Antibody Fv variants against a nonstructural protein

Target, nonstructural protein: MTPPTATQLAEEVKRLAAEYPDKQAACQYFESDTGEPCCIVGHALAKFGYTYADAAKRQWNTGVDVGELFHKGVIALGDGESYDLLDGLREVQSAQDDGLPWGEAVKALSE

Starting Fv, numbered sequentially along each chain (H: marks heavy, L: light, and unprefixed residues are the target's): VH: QITLKESGPTLVKPTQTLTLTCTFSGFLSPLLPPNISWIRQPPGKALEWLASIYRNDKKYYNPSLKSRLTVTKDTSKNQVVLTMTNMDPVDTATYYCARLRSSNFAYWGQGTLVTVSS VL: DIQMTQSPSSLSTSVGDRVTITCRASQDISYSLAWYQQKPGKAPKLLIYDAFALRSGVASRFSGSGSGTDFTFTISSLQPEDVATYFCQQNYNGLSTFGQGTKLEIK

Computed backbone of the complex, before any changes:
Amino acid sequence: MTPPTATQLAEEVKRLAAEYPDKQAACQYFESDTGEPCCIVGHALAKFGYTYADAAKRQWNTGVDVGELFHKGVIALGDGESYDLLDGLREVQSAQDDGLPWGEAVKALSE
Amino acid sequence: QITLKESGPTLVKPTQTLTLTCTFSGFLSPLLPPNISWIRQPPGKALEWLASIYRNDKKYYNPSLKSRLTVTKDTSKNQVVLTMTNMDPVDTATYYCARLRSSNFAYWGQGTLVTVSS
Amino acid sequence: DIQMTQSPSSLSTSVGDRVTITCRASQDISYSLAWYQQKPGKAPKLLIYDAFALRSGVASRFSGSGSGTDFTFTISSLQPEDVATYFCQQNYNGLSTFGQGTKLEIK
């Protein structure tokens, strides 16, 4: 499967935050007991076809931020995309892990 | 965009306590205030990190200076305050506050020179 | 406590030359390394983060590479405005450290 670009992932993260602004999820990418996506980036990755099995097999379901996902080839940069967008996604993760609801956490993309 | 400004005394006598304030603005959400670090630079010398305070109030201190440093925040004023005790002439430096984001510092204040002299 | 060893301490070279500066971390810091440019009287300017990522608005002649303990910063073709001191920095464990700096001059 072709990895989503940082832009594709950021667009889906923004969509999720707009649809579920009050949702809070300080968790892994996928729940290990149900296989369901959990954090906002996990939900976005699931949209692009990733599963818990993918994350577990490739050892990125926990303890791995968006920067490491890029180094593992889970997320790509398209032509002309700025690395700053990966940085923004990592800051969304940080805000979510601090307990912020998605509608507020997504604002970290623009900083 | 986030902006940062250091304020405090420019001259301090040996043994006195230095108190510096970092005032920040331009962040997009009251729930996402910046993580702030203090970094100093003696004239003509390397940068030295002093302390960091995260929005969740987690604090880190340079181990060699930890006994002399305290960092606190005042969320109502958008300020972070650094206190450094027992100042000595070797502590003469430009003091910066900077936003810590993803393990790096993209935004810096302009810095304030603090001279420690009799 | 992670120490950063930067080399060389100074470098004098010609406009158009390729410039290489290295940093070594005392332990594995993965990709958690940034490069800064600082001109006299100014705050440092972030050029590169995550070892390789060029910050938006930074000229493409600047690049970074490496992971783990050994990191390289490159200017592909030195320009007059690149005269500055360059620093590496890590914050892998929350206890940030900077390299000693490399003063870059033009012959």

All structures and binding changes here are computed rather than measured, and reflect how a structure prediction rates each variant's interface.

Round 1. In H:R101Q + L:Y31N, the outgoing H:Arg101 forms a salt bridge with Asp87, lies against Glu91 and Glu111, and hydrogen-bonds to the backbone of Ala108 and Glu111. L:Tyr31 rests on His71. Predicted affinity falls sharply, so the starting design remains the incumbent. The variant cannot be placed reliably on the target. Losing a positive charge among acidic residues is the likelier cause, though the two changes are not separated.

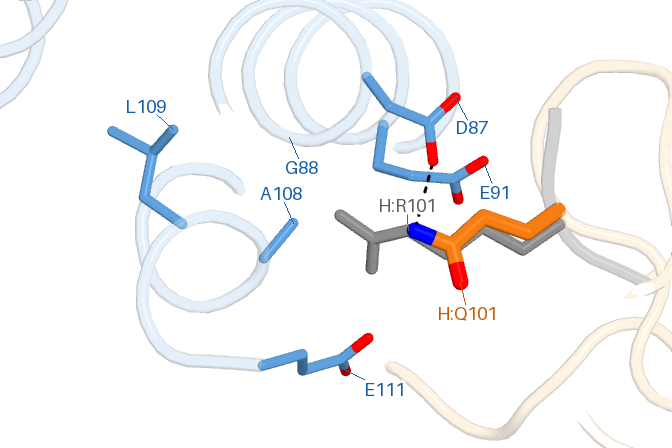
H:R101Q near Asp87, Glu91 and Glu111, with the old side chain gray, the new one orange and target residues blue. Here and below, any dashes link polar atoms that lie close in one sampled model; the text follows the consensus of the predictions, so the two can differ.

Round 2. H:S103T + L:F52Y alters H:Ser103, which has no consistent contact, and L:Phe52, which sits against Phe70, His71 and Tyr83. The predicted effect on binding is favorable, and this becomes the incumbent. L:Tyr52 keeps Phe70 and Tyr83 but leaves His71. H:Thr103 still has no partner, although neighboring H:Ser102 now leans on Arg90. A small adjustment of CDR-H3 may help, but neither change can be credited alone.

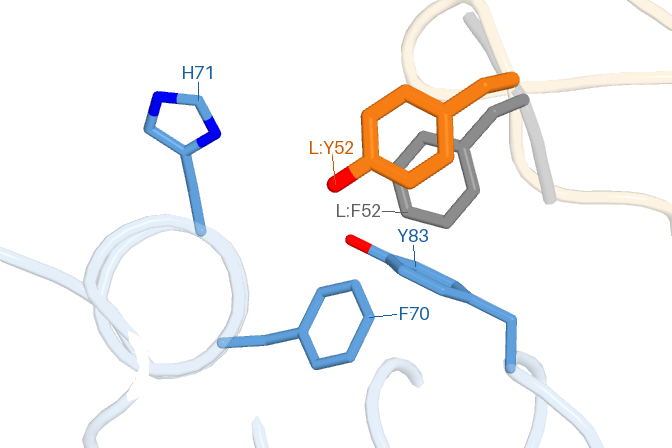
L:F52Y beside Phe70, His71 and Tyr83.

Round 3. Next is H:L28S + H:S102T + L:Y52F. In the incumbent, H:Leu28 touches Lys107 and Glu111, H:Ser102 hydrogen-bonds to Arg90 and, through its backbone, Glu91, and L:Tyr52 meets Phe70 and Tyr83. The variant is predicted to bind better and takes over. H:Ser28 adds hydrogen bonds to Ser110 and Glu111, H:Thr102 moves its side-chain bond to Glu91, and L:Phe52 regains His71, while L:Tyr49 loses a bond to the Tyr83 backbone. A small hydroxyl plausibly suits the polar end of the target chain better than leucine, though the gain belongs to the set.

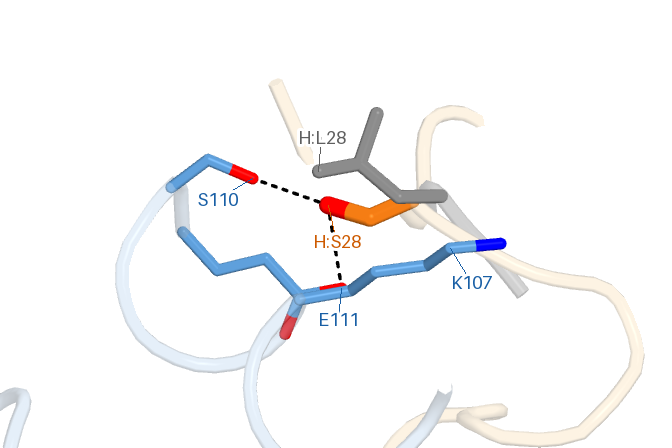
H:L28S beside Lys107, Ser110 and Glu111.

Round 4. H:S28Y + H:R101Y replaces the serine bonded to Ser110 and Glu111 and the arginine paired with Asp87. The computed change in binding is a large decrease, and the incumbent stays. No dependable binding geometry emerges. Tyrosine cannot supply the charge of H:Arg101, and may also be too bulky in place of H:Ser28.

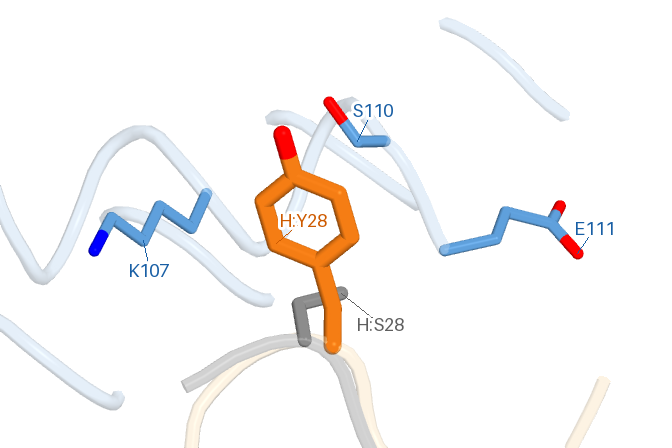
H:S28Y with Lys107, Ser110 and Glu111.

Round 5. H:R99N + L:Y31L exchanges an arginine salt-bridged to Glu111 and the tyrosine on His71. With these changes the binder is expected to hold the target about as firmly, and the incumbent stands. H:Asn99 makes no lasting contact, while L:Leu31 still reaches His71. New contacts from H:Ile2 to Glu111, H:Leu32 to Ala95 and H:Thr103 to Arg90 may offset the missing bridge, or that bridge may simply matter little.

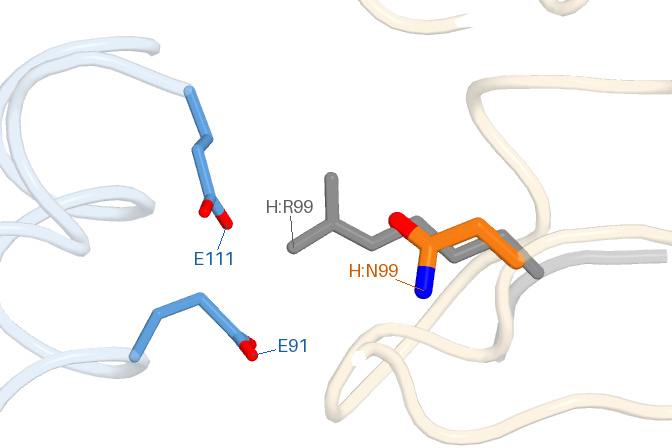
H:R99N near Glu91 and Glu111.

Round 6. H:L31M + H:R101D changes H:Leu31, which covers Leu100 and Glu104, and H:Arg101, which engages Asp87 and Glu91. Modelled affinity is greatly reduced, and the pair is discarded. H:Asp101 puts a negative charge close to both carboxylates, so repulsion is the probable main cause. H:Met31 also disengages, and H:Ser28 loses its hydrogen bonds.

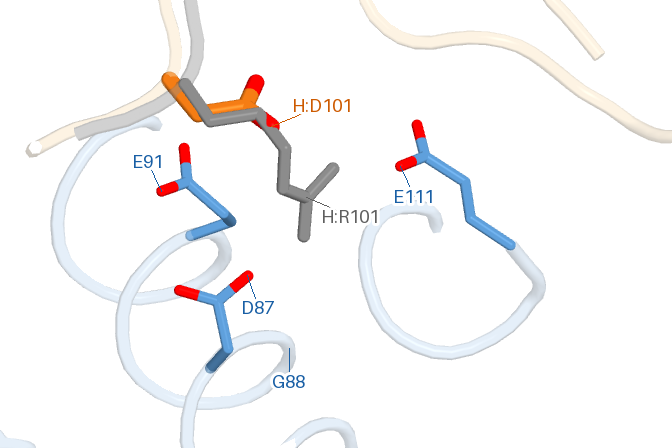
H:R101D among Asp87, Glu91 and Glu111.

Round 7. In H:R55Y + L:Y49N, the original H:Arg55 pairs with Asp98, while the framework residue L:Tyr49 lies on Tyr83 and Asp87 and hydrogen-bonds to Asp84. The predicted effect is strongly detrimental, leaving the incumbent in place. H:Tyr55 offers Asp98 a neutral hydrogen bond instead of a salt bridge, and L:Asn49 retains only Tyr83. Lost charge at one site and lost aromatic surface at the other could both contribute.

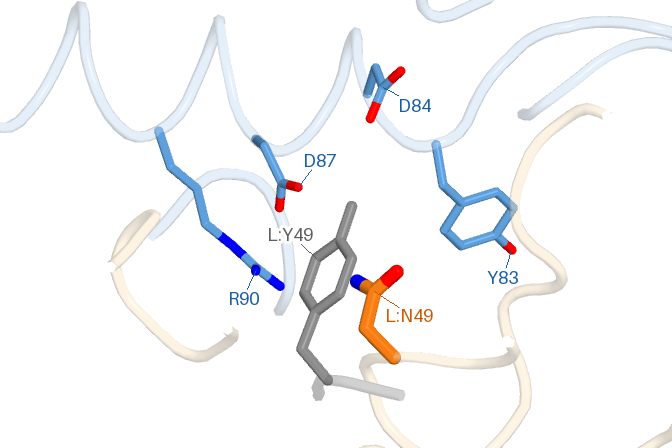
L:Y49N beside Tyr83, Asp84, Asp87 and Arg90.

Round 8. H:L32T + H:T102S replaces H:Leu32, nestled against Leu100, Lys107 and Ala108, and H:Thr102, which touches Arg90 and bonds to Glu91. This variant is predicted to bind worse and is dropped. H:Thr32 reaches only Leu100, whereas H:Ser102 hydrogen-bonds to both Arg90 and Glu91. That makes reduced nonpolar packing at heavy position 32 the likelier explanation.

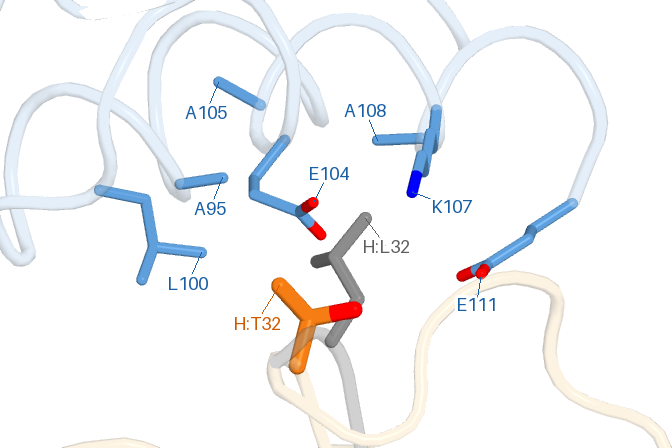
H:L32T facing Leu100, Lys107 and Ala108.

Round 9. H:L32I + H:R55K alters the same leucine and the arginine bridging to Asp98. Computed binding decreases, so neither change is kept. H:Lys55 preserves the bridge and adds a hydrogen bond to Ser94, while H:Ile32 keeps Leu100 but trades Lys107 and Ala108 for Ala95. Leucine's shape may matter as well as its hydrophobicity, although a cost from the lysine cannot be excluded.

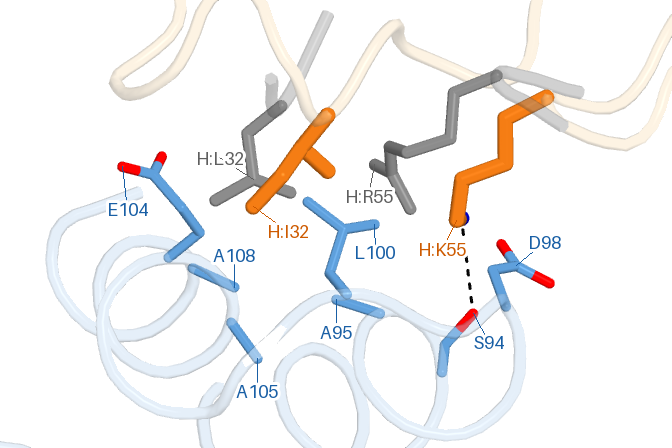
H:L32I + H:R55K with Ser94, Ala95, Asp98 and Leu100.

Round 10. H:P34K + H:T102S + H:A106R changes the threonine at Arg90 and Glu91, plus H:Pro34 and H:Ala106, neither of which has a stable contact. The binder is predicted to hold the target less firmly, and the incumbent remains. H:Arg106 bridges to Asp84 and Asp87, but H:Lys34 only grazes Glu111 and H:Ser102 keeps just its backbone bond. H:Ser29 and H:Leu31 both lose Glu104, so removing the proline may reshape CDR-H1 at a cost the new bridges do not repay.

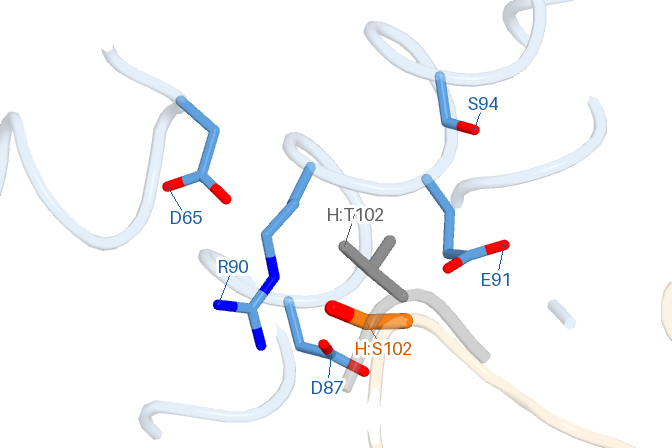
H:T102S near Asp87, Arg90 and Glu91.

Round 11. H:L31K + L:S30H replaces the leucine on Leu100 and Glu104 and a serine with no regular partner. Predicted affinity is essentially unchanged, and the incumbent is retained. H:Lys31 stays against Glu104 without forming a salt bridge, and L:His30 just brushes Glu68. The contact with Leu100 from this position appears dispensable.

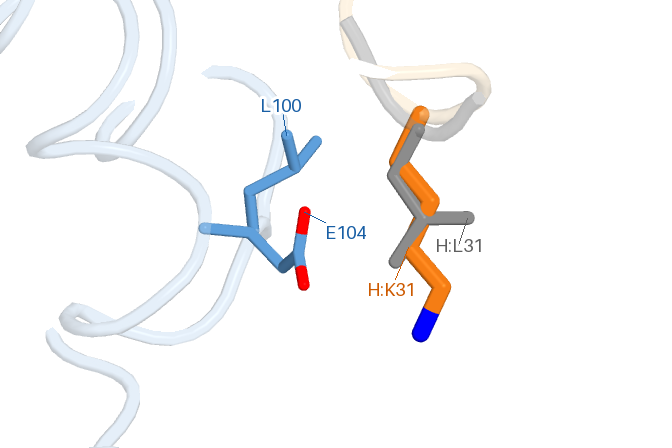
H:L31K beside Leu100 and Glu104.

Round 12. H:R101F + L:Y31N + L:D50I involves the arginine at Asp87, the tyrosine at His71, and L:Asp50, which bridges to Arg90 and hydrogen-bonds to Tyr83. The modelled effect is severely detrimental, and the set is rejected. H:Phe101 lies against Asp87 and Glu91, and L:Ile50 against Arg90, while L:Asn31 leaves His71. Two ion pairs have become nonpolar groups covering charges, which probably explains much of the loss.

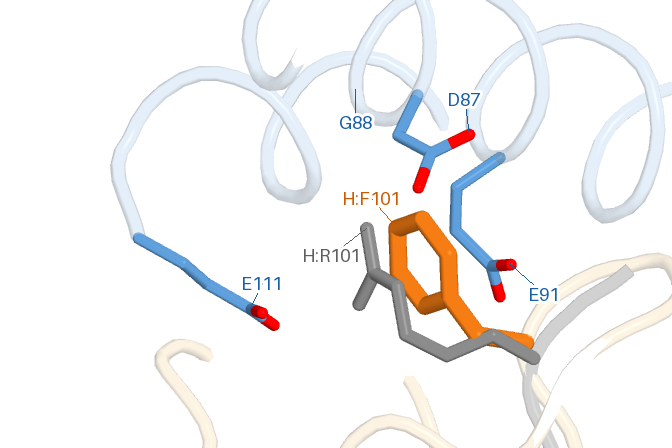
H:R101F among Asp87, Glu91 and Glu111.

Round 13. H:R99H + H:R101K + L:D50A changes three residues that form salt bridges, with Glu111, Asp87 and Arg90 respectively. The variant is expected to bind worse and is set aside. H:Lys101 keeps the Asp87 bridge, but H:His99 loses contact and L:Ala50 merely rests on Tyr83. The decline is milder than in the rounds that remove the positive charge at heavy position 101, suggesting that lysine does at least part of arginine's job.

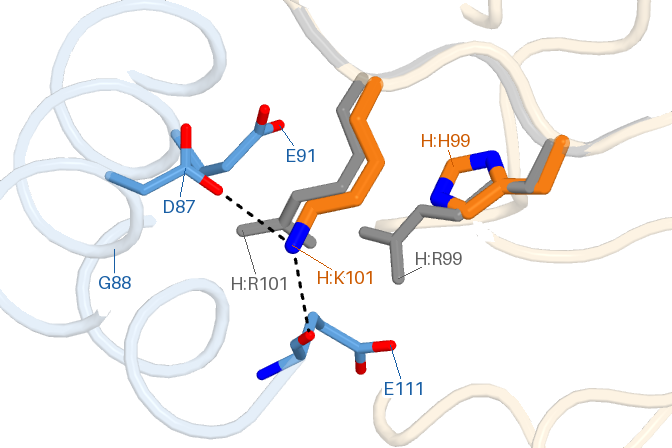
H:R101K + H:R99H near Asp87, Glu91 and Glu111.

Round 14. H:F27K + H:L32R replaces H:Phe27, in marginal contact with Glu111, and the leucine seated on Leu100, Lys107 and Ala108. The predicted change is a decrease in binding, so the incumbent holds. H:Lys27 finds no partner. H:Arg32 bridges to Glu111 but abandons Leu100 and Ala108, and H:Ser28 loses its hydrogen bonds. The added ion pair seems a poor exchange for those contacts.

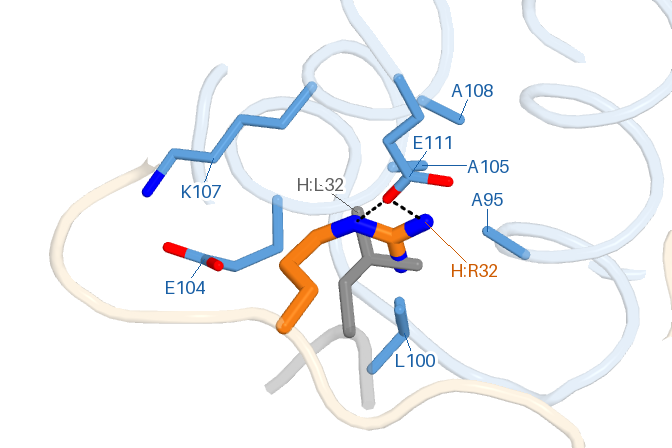
H:L32R with Leu100, Lys107, Ala108 and Glu111.

Round 15. H:N104H + L:L54Q alters H:Asn104, which has no persistent contact, and L:Leu54, which skims Asp84. With this pair the binder is predicted to hold the target more firmly, and it becomes the incumbent. H:His104 only grazes Asp87 and Arg90, L:Gln54 remains marginal at Asp84, and H:Ser28 loses its bond to Ser110. These contacts do not explain the gain.

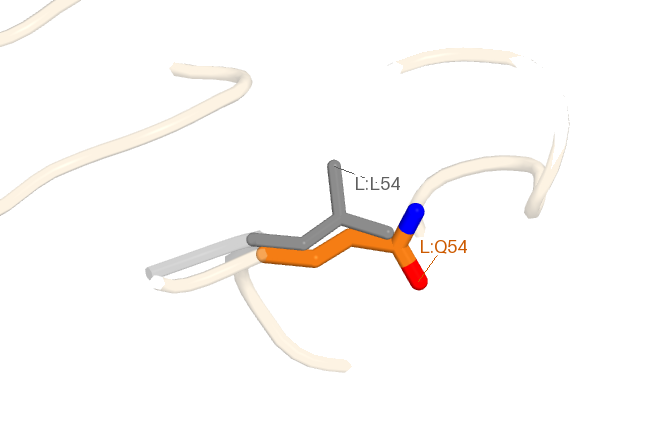
L:L54Q, with no target residue close enough to be drawn.

Round 16. H:R55Q + H:H104W replaces the arginine paired with Asp98 and the histidine at the edge of Asp87 and Arg90. Predicted affinity drops steeply, and the incumbent is kept. H:Gln55 scarcely reaches Asp98, H:Trp104 stays peripheral, and H:Ser28 loses its bonds to Glu111. Together with round 7, this points to the lost charge at heavy position 55, though tryptophan's bulk may contribute.

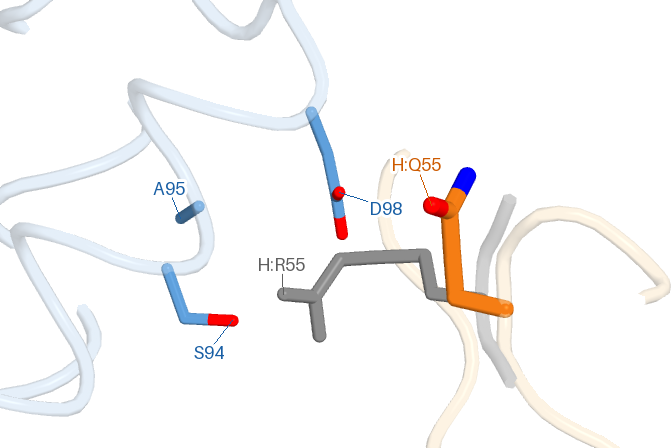
H:R55Q near Ser94, Ala95 and Asp98.

The best design is the incumbent from round 15. It carries H:L28S + H:S102T + H:S103T + H:N104H + L:L54Q, with L:Phe52 restored in round 3. Its interface is confidently modelled, and it is predicted to bind far better than the start.

Final Fv: VH: QITLKESGPTLVKPTQTLTLTCTFSGFSSPLLPPNISWIRQPPGKALEWLASIYRNDKKYYNPSLKSRLTVTKDTSKNQVVLTMTNMDPVDTATYYCARLRTTHFAYWGQGTLVTVSS VL: DIQMTQSPSSLSTSVGDRVTITCRASQDISYSLAWYQQKPGKAPKLLIYDAFAQRSGVASRFSGSGSGTDFTFTISSLQPEDVATYFCQQNYNGLSTFGQGTKLEIK

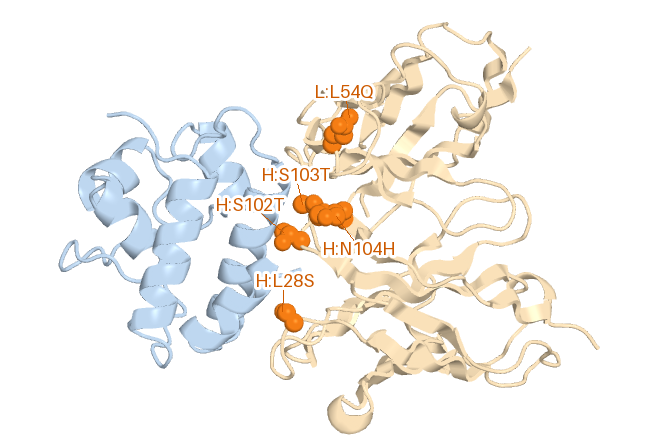
The whole final complex, with the target pale blue, the binder pale orange and side chains that differ from the start as orange spheres.

The predictions favor well-placed positive charge against this acidic surface, above all H:Arg101 at Asp87 and H:Arg55 at Asp98. Every variant that removes either charge fares far worse, and those with lysine lose less. The H:Arg99 bridge looks replaceable, and variants with extra bridges from heavy positions 32 or 106 still fall behind. Since changes always come in groups, these assignments are inferences.

Around those charges, the predictions favor leucine at heavy position 32, against Leu100, Lys107 and Ala108, and small hydroxyl side chains in H:Ser28 at Glu111 and H:Thr102 at Glu91. In the light chain they favor keeping the aromatic L:Tyr49 and L:Phe52 around Tyr83, and the acidic L:Asp50 opposite Arg90. Position 31 of each chain tolerates some variation. They disfavor neutral or acidic replacements for the two key arginines, shorter, beta-branched or charged substitutes for H:Leu32, and combinations that strip the light chain of its bonds to Asp84 or Arg90.